Design review of a nanobody against the addiction module toxin RelE

Target sequence: MYEAVFSNEFKKQLKKLKKKDKSMYERLEKKIKNILIEPSHFKHLRNVLKDEQRTQLGPFVLRFKVSENRIYFITFRHHDFAY

Starting nanobody: QVQLVESGGGVVQAGGSLRLSCAASGSYFDVFLMAWYRQAPGNVRRLVAAIFSLTGSTNYEDSVRGRFTISRDNAENTVSLQMNSLKPEDTAIYYCNVNNFNGGPIQDAGSWGQGTQVTVSS

Here is the predicted structure of the unmutated complex.
């Protein structure tokens, strides 16, 4: 299992989600676990220009980056942010 | 701003048991993930066991499966590793690590303590 690193923004989003949508938080926790155990399964999602990976969880997009023995979790945001 | 203090290491004979503890202090506390790592001489630090805060879901390295148990005590802000049926290959420095989301400073990879030495003699 890789070492997890959370951005400040990601930490705030986790805290908000835990209070407001426990079901989605539980799904996100499972997704994070799966990414940490076998990040190669998610390699096809990599944007080569930004060296980041994205995956969807319902209406949300999880952004993360794999670097050596660490995975950086960057944001978890609603897909449609036109406002 | 979380300080981690590992304790409970020592020298034991093969087949013996130890219980490691990790006390988290300082700026507090929505912990997402707690883990124990170990590092043998000349090797990289590797995961031993992890526990997720919401579900209590655990993950173990295959070599410790059925022998080690990670547990959490929220009242004392501690995470523990019960190590049974110890083998010489379990000899290492053991480190704890936590990920939190309380809105304080980022807990970077540098949030490691000094570790606690475990030595298993044959």
């Amino acid at each position: 299992m890789y070492e997890a690193v959370f951005s400040n923004e990601f930490k705030k989003q986790l805290k908000k989600l835990k209070k407001k949508d426990k079901s989605m938080y539980e799904r996100l926790e499972k997704k994070i676990k799966n990414i940490l155990i076998e990040p190669s399964h998610f390699k096809h999602l990599r944007n080569v220009l930004k060296d980041e990976q994205r995956t969807q969880l319902g209406p949300f997009v999880l952004r993360f980056k794999v670097s050596e023995n660490r995975i950086y979790f960057i944001t978890f945001r609603h897909h449609d942010f036109a406002y | 701003q979380v300080q981690l203090v590992e304790s409970g290491g020592g020298v034991v004979q093969a087949g013996g048991s130890l219980r490691l503890s990790c006390a988290a202090s300082g700026s507090y506390f929505d912990v997402f993930l707690m883990a124990w790592y170990r590092q043998a001489p000349g090797n990289v630090r590797r995961l031993v066991a992890a526990i997720f805060s919401l579900t209590g879901s655990t993950n173990y390295e295959d070599s410790v499966r059925g022998r080690f148990t990670i547990s959490r005590d929220n009242a004392e802000n501690t995470v523990s590793l019960q190590m049974n049926s110890l083998k010489p290959e379990d000899t290492a420095i053991y480190y704890c690590n936590v990920n939190n989301f309380n809105g304080g400073p980022i807990q970077d990879a540098g949030s490691w303590g000094q570790g606690t030495q475990v030595t298993v003699s044959s």

The starting nanobody covered a largely helical face of RelE. Binder Phe32 in CDR1 sat among target Phe6, Leu14, Tyr25, Glu29 and Ile32. Target Lys11, Lys15 and Lys18 formed a basic rim beside CDR1 and CDR3, while CDR2 lay against target Glu26, Glu29 and Lys33.

All structures and binding outcomes described here were predicted by computer, and none was measured. Numbering is sequential along each chain and follows no antibody scheme. Every mutation was made in the binder, starting from the template, meaning the best design at that point.

1. Phe32Tyr altered that CDR1 ring, and Asn59Asp changed a CDR2 residue resting on target Ile37. Predicted affinity decreased. No reliable binding mode emerged, so the cause was uncertain, although a hydroxyl may have been costly to bury in such apolar surroundings.

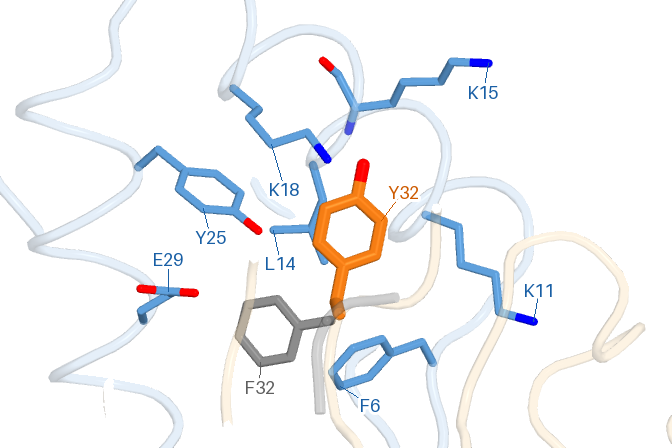
Phe32Tyr is shown with the old side chain in gray, the new one in orange and target residues, including Phe6, Leu14 and Tyr25, in blue. Dashes in these pictures mark polar contacts in a single prediction; the discussion ignores those that don't recur across predictions.

2. Phe32Tyr was paired with Phe101Leu in CDR3, where the old ring touched target Lys11, Leu14, Lys15 and Tyr25. Again predicted affinity decreased, and the binder could not be placed with confidence. The shared tyrosine was the natural suspect.

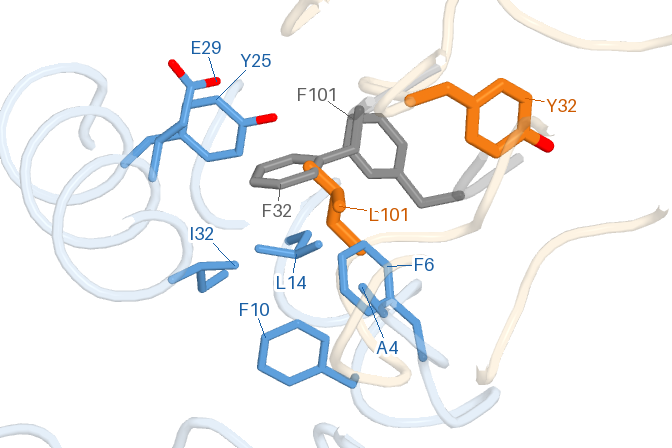
Phe32Tyr and Phe101Leu are overlaid on the template's pose near target Phe6, Leu14 and Tyr25.

3. Phe32Gln and Phe101Trp replaced the same rings, and Ser53Thr changed a CDR2 residue that grazed target Tyr25 and Glu29. The result was a decrease in predicted affinity, without a dependable complex. Polar glutamine may have filled the apolar site poorly.

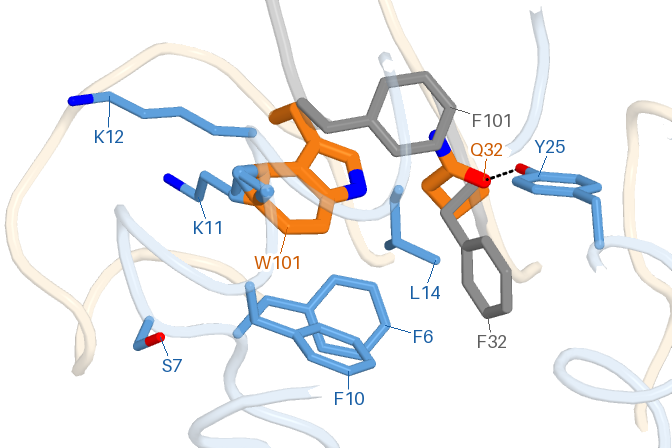
Phe101Trp and Phe32Gln appear with target Phe6, Lys11, Leu14 and Tyr25.

4. Phe101Leu returned with Pro105Glu, at a CDR3 position lightly touching target Asn8 and Lys11. Predicted affinity increased greatly, and both mutations entered the template. Binder Leu101 kept contact with target Leu14 and Lys15, Glu105 only brushed target Asn8, and binder Asn102 gained a hydrogen bond to target Lys15. A smaller hydrophobe and the loss of proline may have let the loop settle, with the added acid suiting the basic rim. Neither mutation was tested alone.

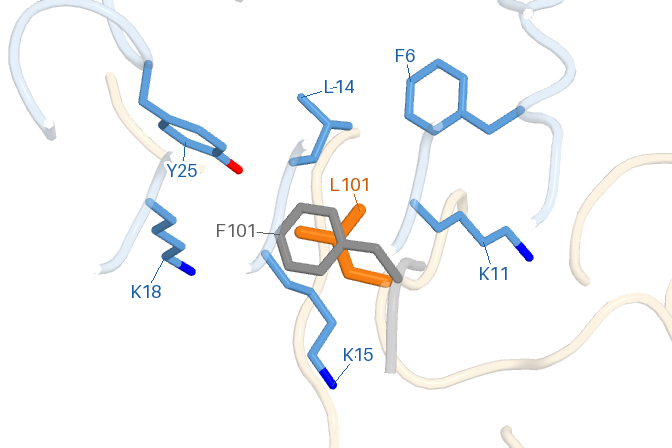
Phe101Leu is shown beside target Lys11, Leu14, Lys15 and Tyr25.

5. Leu54Gly removed a CDR2 side chain lying on target Tyr25 and Glu26, and Asn100Asp changed a CDR3 residue just reaching target Lys11. Predicted affinity was essentially unchanged, so the template stayed. Gly54 retained a backbone hydrogen bond to target Glu29, and Asp100 formed a salt bridge and a backbone hydrogen bond with target Lys11. Binder Gly104 bonded to target Asn8, while binder Asn102 lost its bond. Gains and losses may have cancelled.

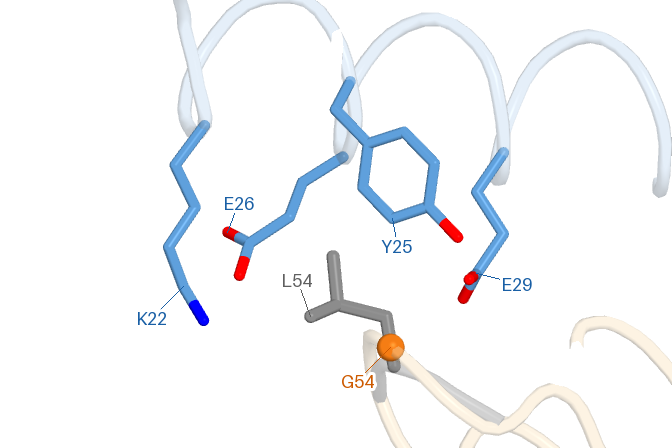
Leu54Gly is shown with target Tyr25, Glu26 and Glu29.

6. This trial combined Leu33Phe, Phe52Asp and Asn102Ser. Binder Leu33 had skimmed target Met1, Ala4 and Leu36, Phe52 had rested on target Met1, Glu29 and Lys33, and Asn102 had bonded to target Lys15. Predicted affinity decreased sharply. With no trustworthy structure, crowding at binder position 33 was only one possible explanation.

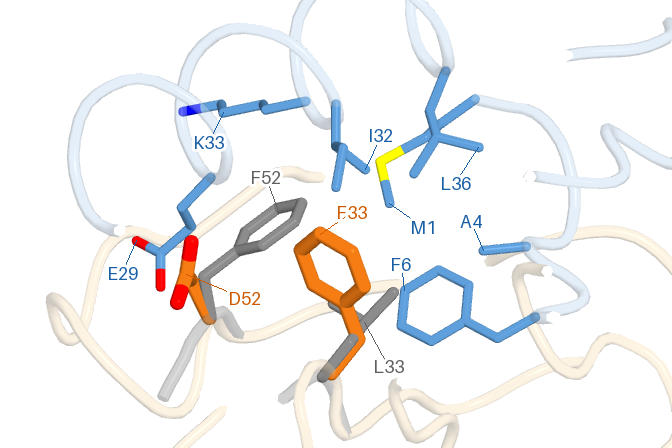
Phe52Asp and Leu33Phe are overlaid on the template's pose near target Met1, Glu29, Lys33 and Leu36.

7. Thr58Asn and Asn59Gln changed adjacent CDR2 residues, the first making a backbone hydrogen bond to target Lys33 and the second touching target Met1 and Ile37. Predicted affinity decreased. Asn58 preserved the bond, but Gln59 lost target Met1, and binder Asn102 no longer bonded to target Lys15. The longer amide may have fitted this edge less well.

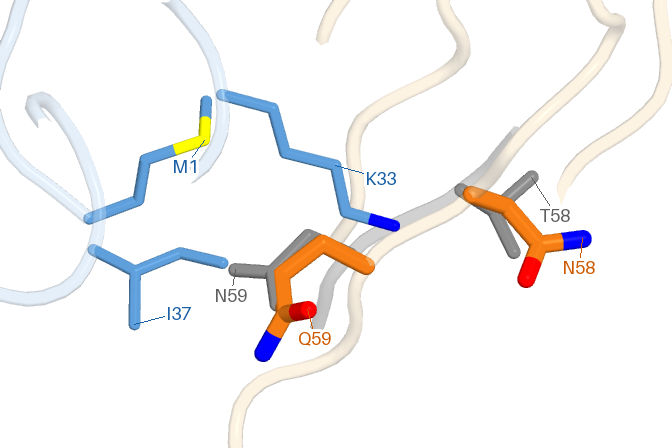
Asn59Gln and Thr58Asn appear beside target Met1, Lys33 and Ile37.

8. Phe52Trp enlarged the ring over target Met1, Glu29 and Lys33, alongside Thr55Tyr and Gly103Arg. Binder Thr55 had touched target Glu26 and bonded to target Glu29 through backbone and side chain, while Gly103 had grazed target Asn8 and Lys11. A decrease in predicted affinity followed. Trp52 reached target Ile32 and Leu36, Tyr55 bonded to target Glu26 instead of Glu29, and Arg103 lay near target Lys15. The extra packing probably did not repay the hydrogen bonds lost at binder positions 55, 58 and 102.

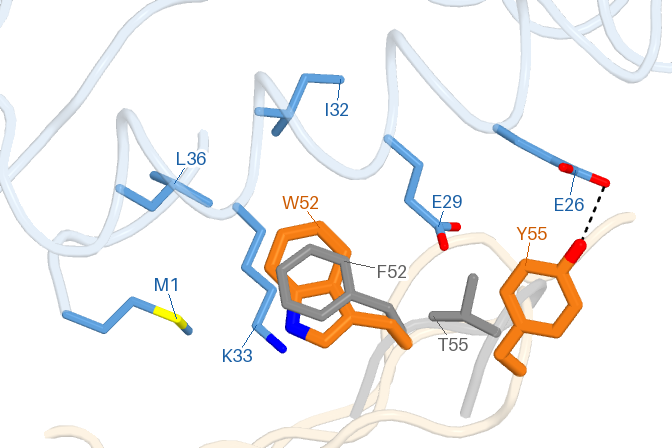
Phe52Trp and Thr55Tyr are shown with target Glu26, Glu29, Ile32 and Lys33.

9. Phe32Tyr, in the apolar site, was combined with Asn59Gln, beside target Met1 and Ile37. Predicted affinity decreased greatly, and the binder's placement became uncertain. Gln59 had allowed a defined complex in trial 7, which again cast suspicion on the tyrosine.

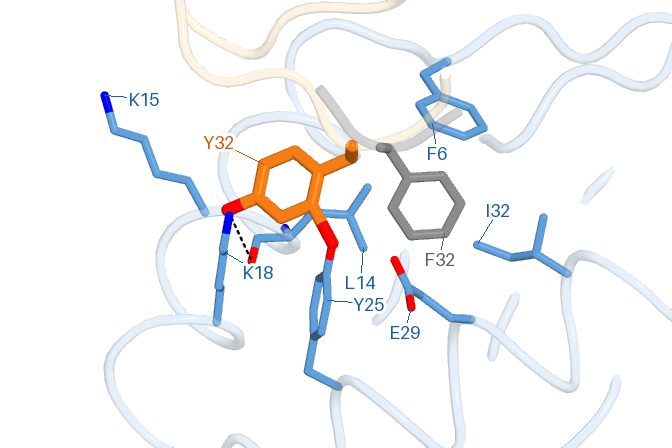
Phe32Tyr appears among target Phe6, Leu14, Tyr25 and Ile32.

10. Leu54Phe, Ser57Asn and Asn99Asp came together. Binder Leu54 had lain on target Tyr25 and Glu26, Ser57 had hydrogen-bonded to target Lys33, and Asn99 to the backbone of target Ala4. The decrease in predicted affinity was large, and no credible complex remained. Aspartate lacks asparagine's hydrogen-bond donor, which may have mattered, but the CDR2 mutations could equally have contributed.

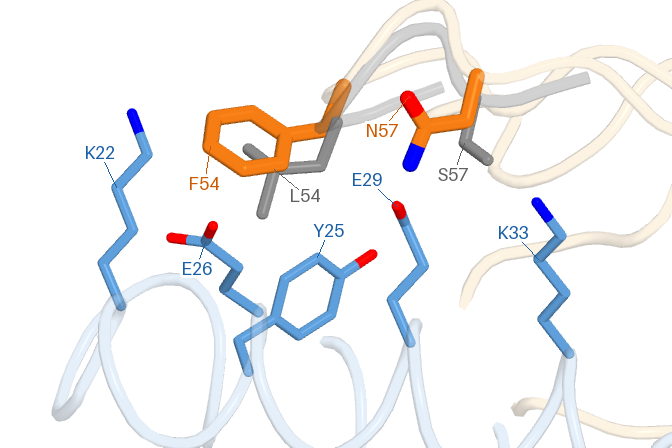
Leu54Phe and Ser57Asn are overlaid on the template's pose near target Tyr25, Glu26 and Lys33.

11. Thr55Tyr and Asn100Asp, at the contacts with target Glu29 and Lys11 respectively, joined Leu101Glu, which replaced the leucine against target Leu14 and Lys15. Predicted affinity decreased steeply, leaving the binding mode unresolved. A charge facing target Leu14 was a plausible penalty, as was losing the threonine's hydrogen bonds.

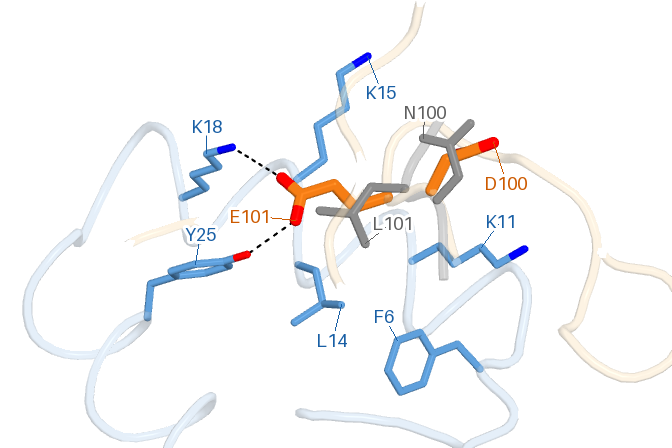
Leu101Glu and Asn100Asp are shown with target Lys11, Leu14 and Lys15.

12. Ala50Phe enlarged a CDR2 residue touching target Met1, Asn102Trp replaced the partner of target Lys15, and Gly103Asp changed a residue near target Asn8 and Lys11. Predicted affinity decreased greatly. The binder shifted, with Phe50 reaching target Lys33 and Leu36 and Asp103 making no lasting contact. Trp102 lay on target Val5, Ser7, Tyr72 and Ile74 and paired its backbone with target Phe6 and Asn8. Binder Leu101, however, left target Leu14 and Lys15, a loss the new contacts apparently could not offset.

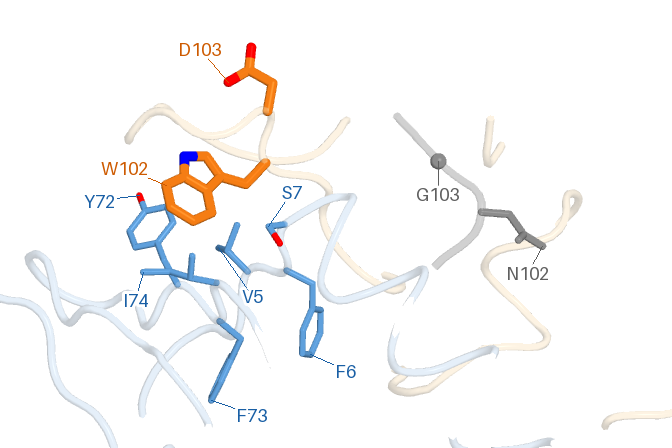
Asn102Trp and Gly103Asp appear near target Val5, Ser7 and Tyr72, with the old binder overlaid on the new pose.

13. Asp30Ile replaced the CDR1 acid paired with target Lys18, and Thr58Phe changed the residue with a backbone bond to target Lys33. There was a large decrease in predicted affinity. Ile30 rested on target Lys15, while Phe58 and binder Ser57 both lacked the earlier bonds to target Lys33. Hydrophobes seemed poor substitutes for the polar partners of these lysines.

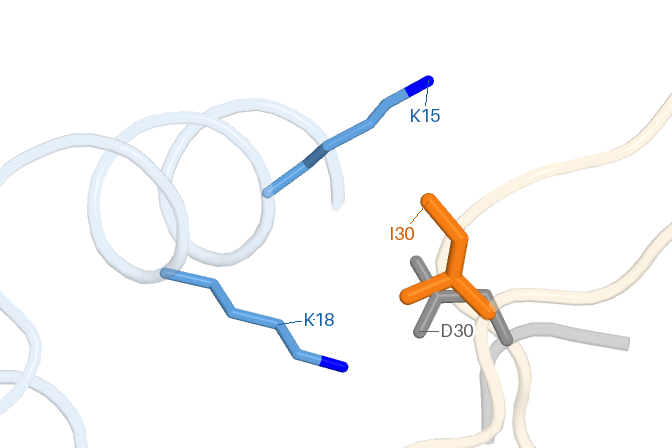
Asp30Ile is shown beside target Lys15 and Lys18.

14. Asp30Leu replaced the same acid, and Leu33Phe enlarged the CDR1 residue skimming target Met1, Ala4 and Leu36. Predicted affinity decreased sharply, with no reliable complex. Both positions had been mutated in earlier large decreases, so lost charge, added bulk or both could have been responsible.

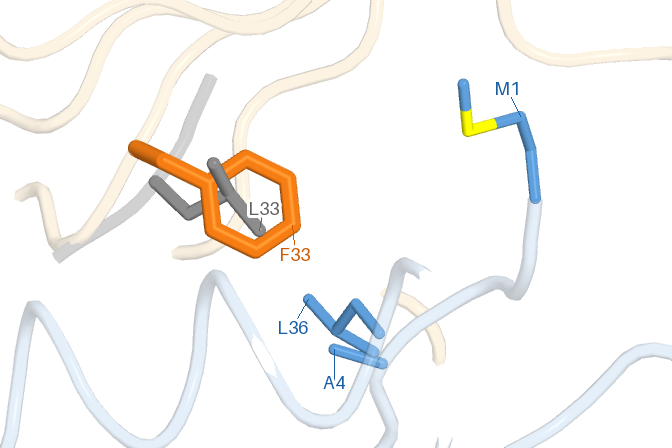
Leu33Phe appears with target Met1, Ala4 and Leu36.

15. Leu54Gly again removed the side chain on target Tyr25 and Glu26, now with Ile106Glu and Gln107Leu at CDR3 positions lacking stable target contacts. Predicted affinity increased, and all three mutations joined the template. Glu106 made a backbone-to-backbone hydrogen bond with target Asn8, and Leu107 covered target Val5, Ser7 and Tyr72. Gly54 kept its backbone bond, though binder Asn102 lost its bond to target Lys15. The gain probably came from engaging the target's strands while, unlike in trial 12, binder Leu101 stayed in place.

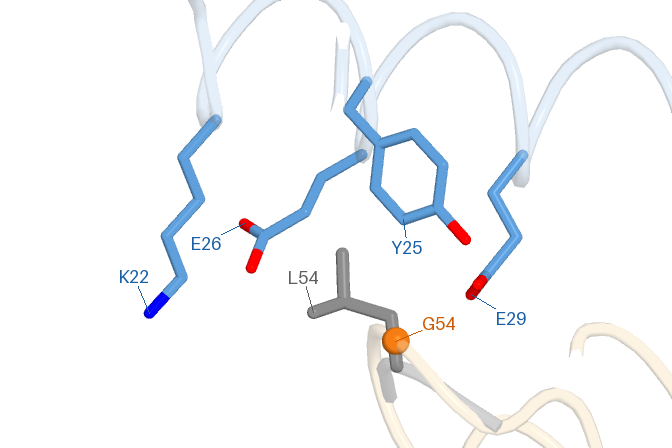
Leu54Gly is shown near target Lys22, Tyr25, Glu26 and Glu29.

16. Asp30Gly removed an acid that now bridged target Lys15 and Lys18, and Leu33Ile reshaped a residue grazing target Ala4 and Leu36. Predicted affinity decreased greatly. Gly30 scarcely reached target Lys18, Ile33 met target Phe6, and binder Ser57 lost its bond to target Lys33. The missing salt bridges were the likeliest cause, consistent with trials 13 and 14.

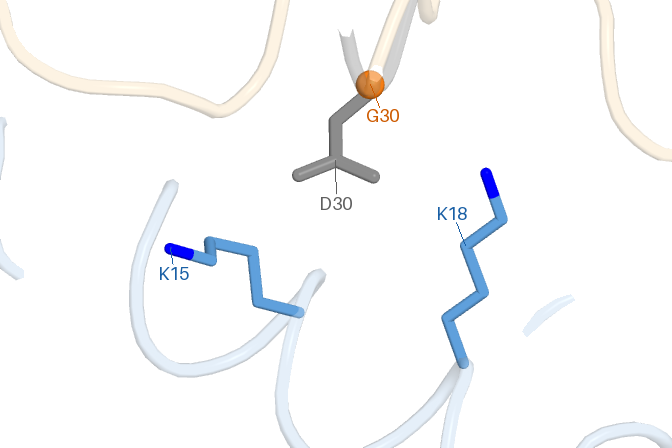
Asp30Gly appears beside target Lys15 and Lys18.

17. Ala50Leu, Phe52Asp and Leu101Met changed residues touching, respectively, target Met1, target Glu29 and Lys33, and target Leu14 and Lys15. Predicted affinity held roughly steady, and the template was kept. Leu50 met target Lys33, Leu36 and Ile37, and Met101 added target Tyr25. Asp52 formed a salt bridge with target Lys33 but sat near the like charge of target Glu29. Binder Asp30 lost target Lys18, and binder Phe32 lost some packing, while the framework gained contacts with target Met1 and Tyr2. These exchanges appeared to balance.

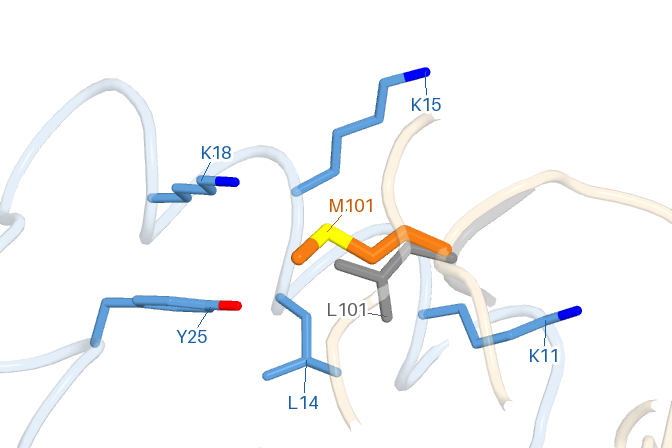
Leu101Met is shown with target Leu14, Lys15 and Tyr25.

18. Leu101Asn, Asn102Asp and Glu105Arg altered CDR3. Binder Leu101 had lain on target Leu14 and Lys15, Asn102 had made a backbone bond to target Lys11, and Glu105 had brushed target Asn8. Predicted affinity decreased greatly. Asn101 and Asp102 made only glancing contacts, Arg103 being absent from this template and Arg105 making no steady ones, and binder Arg45 lost its salt bridge to target Glu3. Losing the hydrophobe at position 101 probably loosened the loop, in keeping with trial 11.

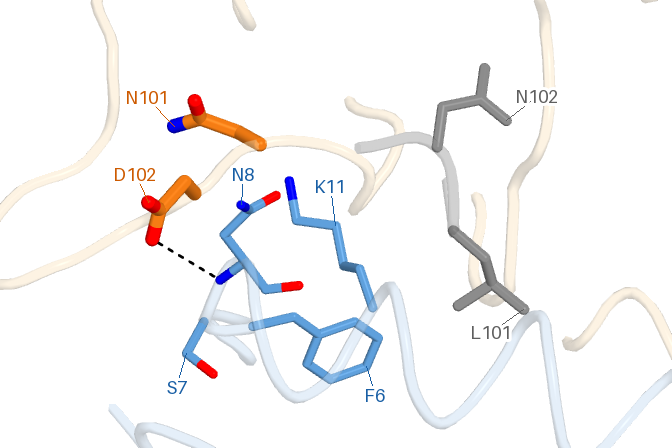
Leu101Asn and Asn102Asp appear near target Phe6, Asn8 and Lys11, with the old binder overlaid on the new pose.

The best design came from trial 15 and carried Leu54Gly, Phe101Leu, Pro105Glu, Ile106Glu and Gln107Leu. Its predicted affinity was far above that of the starting nanobody, and its interface was modelled with moderate confidence.

Final nanobody: QVQLVESGGGVVQAGGSLRLSCAASGSYFDVFLMAWYRQAPGNVRRLVAAIFSGTGSTNYEDSVRGRFTISRDNAENTVSLQMNSLKPEDTAIYYCNVNNLNGGEELDAGSWGQGTQVTVSS

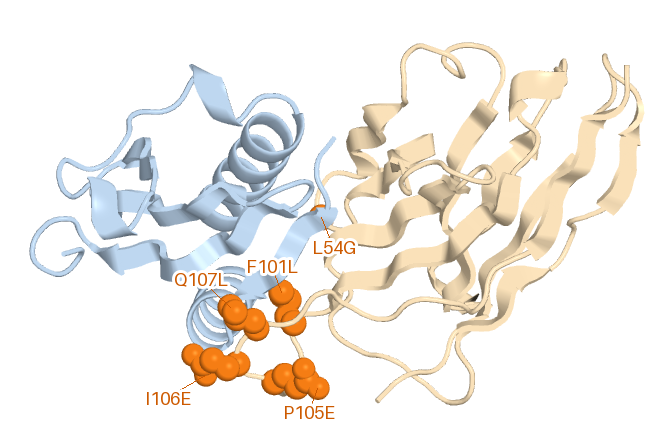
The final complex is shown with the target in pale blue, the binder in pale orange and the side chains that differ from the start as orange spheres.

The predictions favored an apolar center with polar partners around it, although mutations always came in groups and each positional preference is an inference. At the center, they favored binder Phe32 against target Phe6, Leu14 and Tyr25, and a flexible hydrophobe at binder position 101, leucine or perhaps methionine. Along the basic rim they favored acids, notably binder Asp30 facing target Lys15 and Lys18. Binder Asp108, never mutated, also paired with target Lys11. In CDR2 they favored small hydrogen-bonding residues, Thr55 for target Glu29 and Ser57 for target Lys33, while binder position 54 needed no side chain. On the target's strands they favored backbone pairing by CDR3 and a hydrophobe such as binder Leu107 over target Val5 and Tyr72. They disfavored binders with tyrosine or glutamine at 32, no acid at 30, a polar residue at 101, or aromatic bulk at 33 or 55, as well as new contacts gained by displacing Leu101.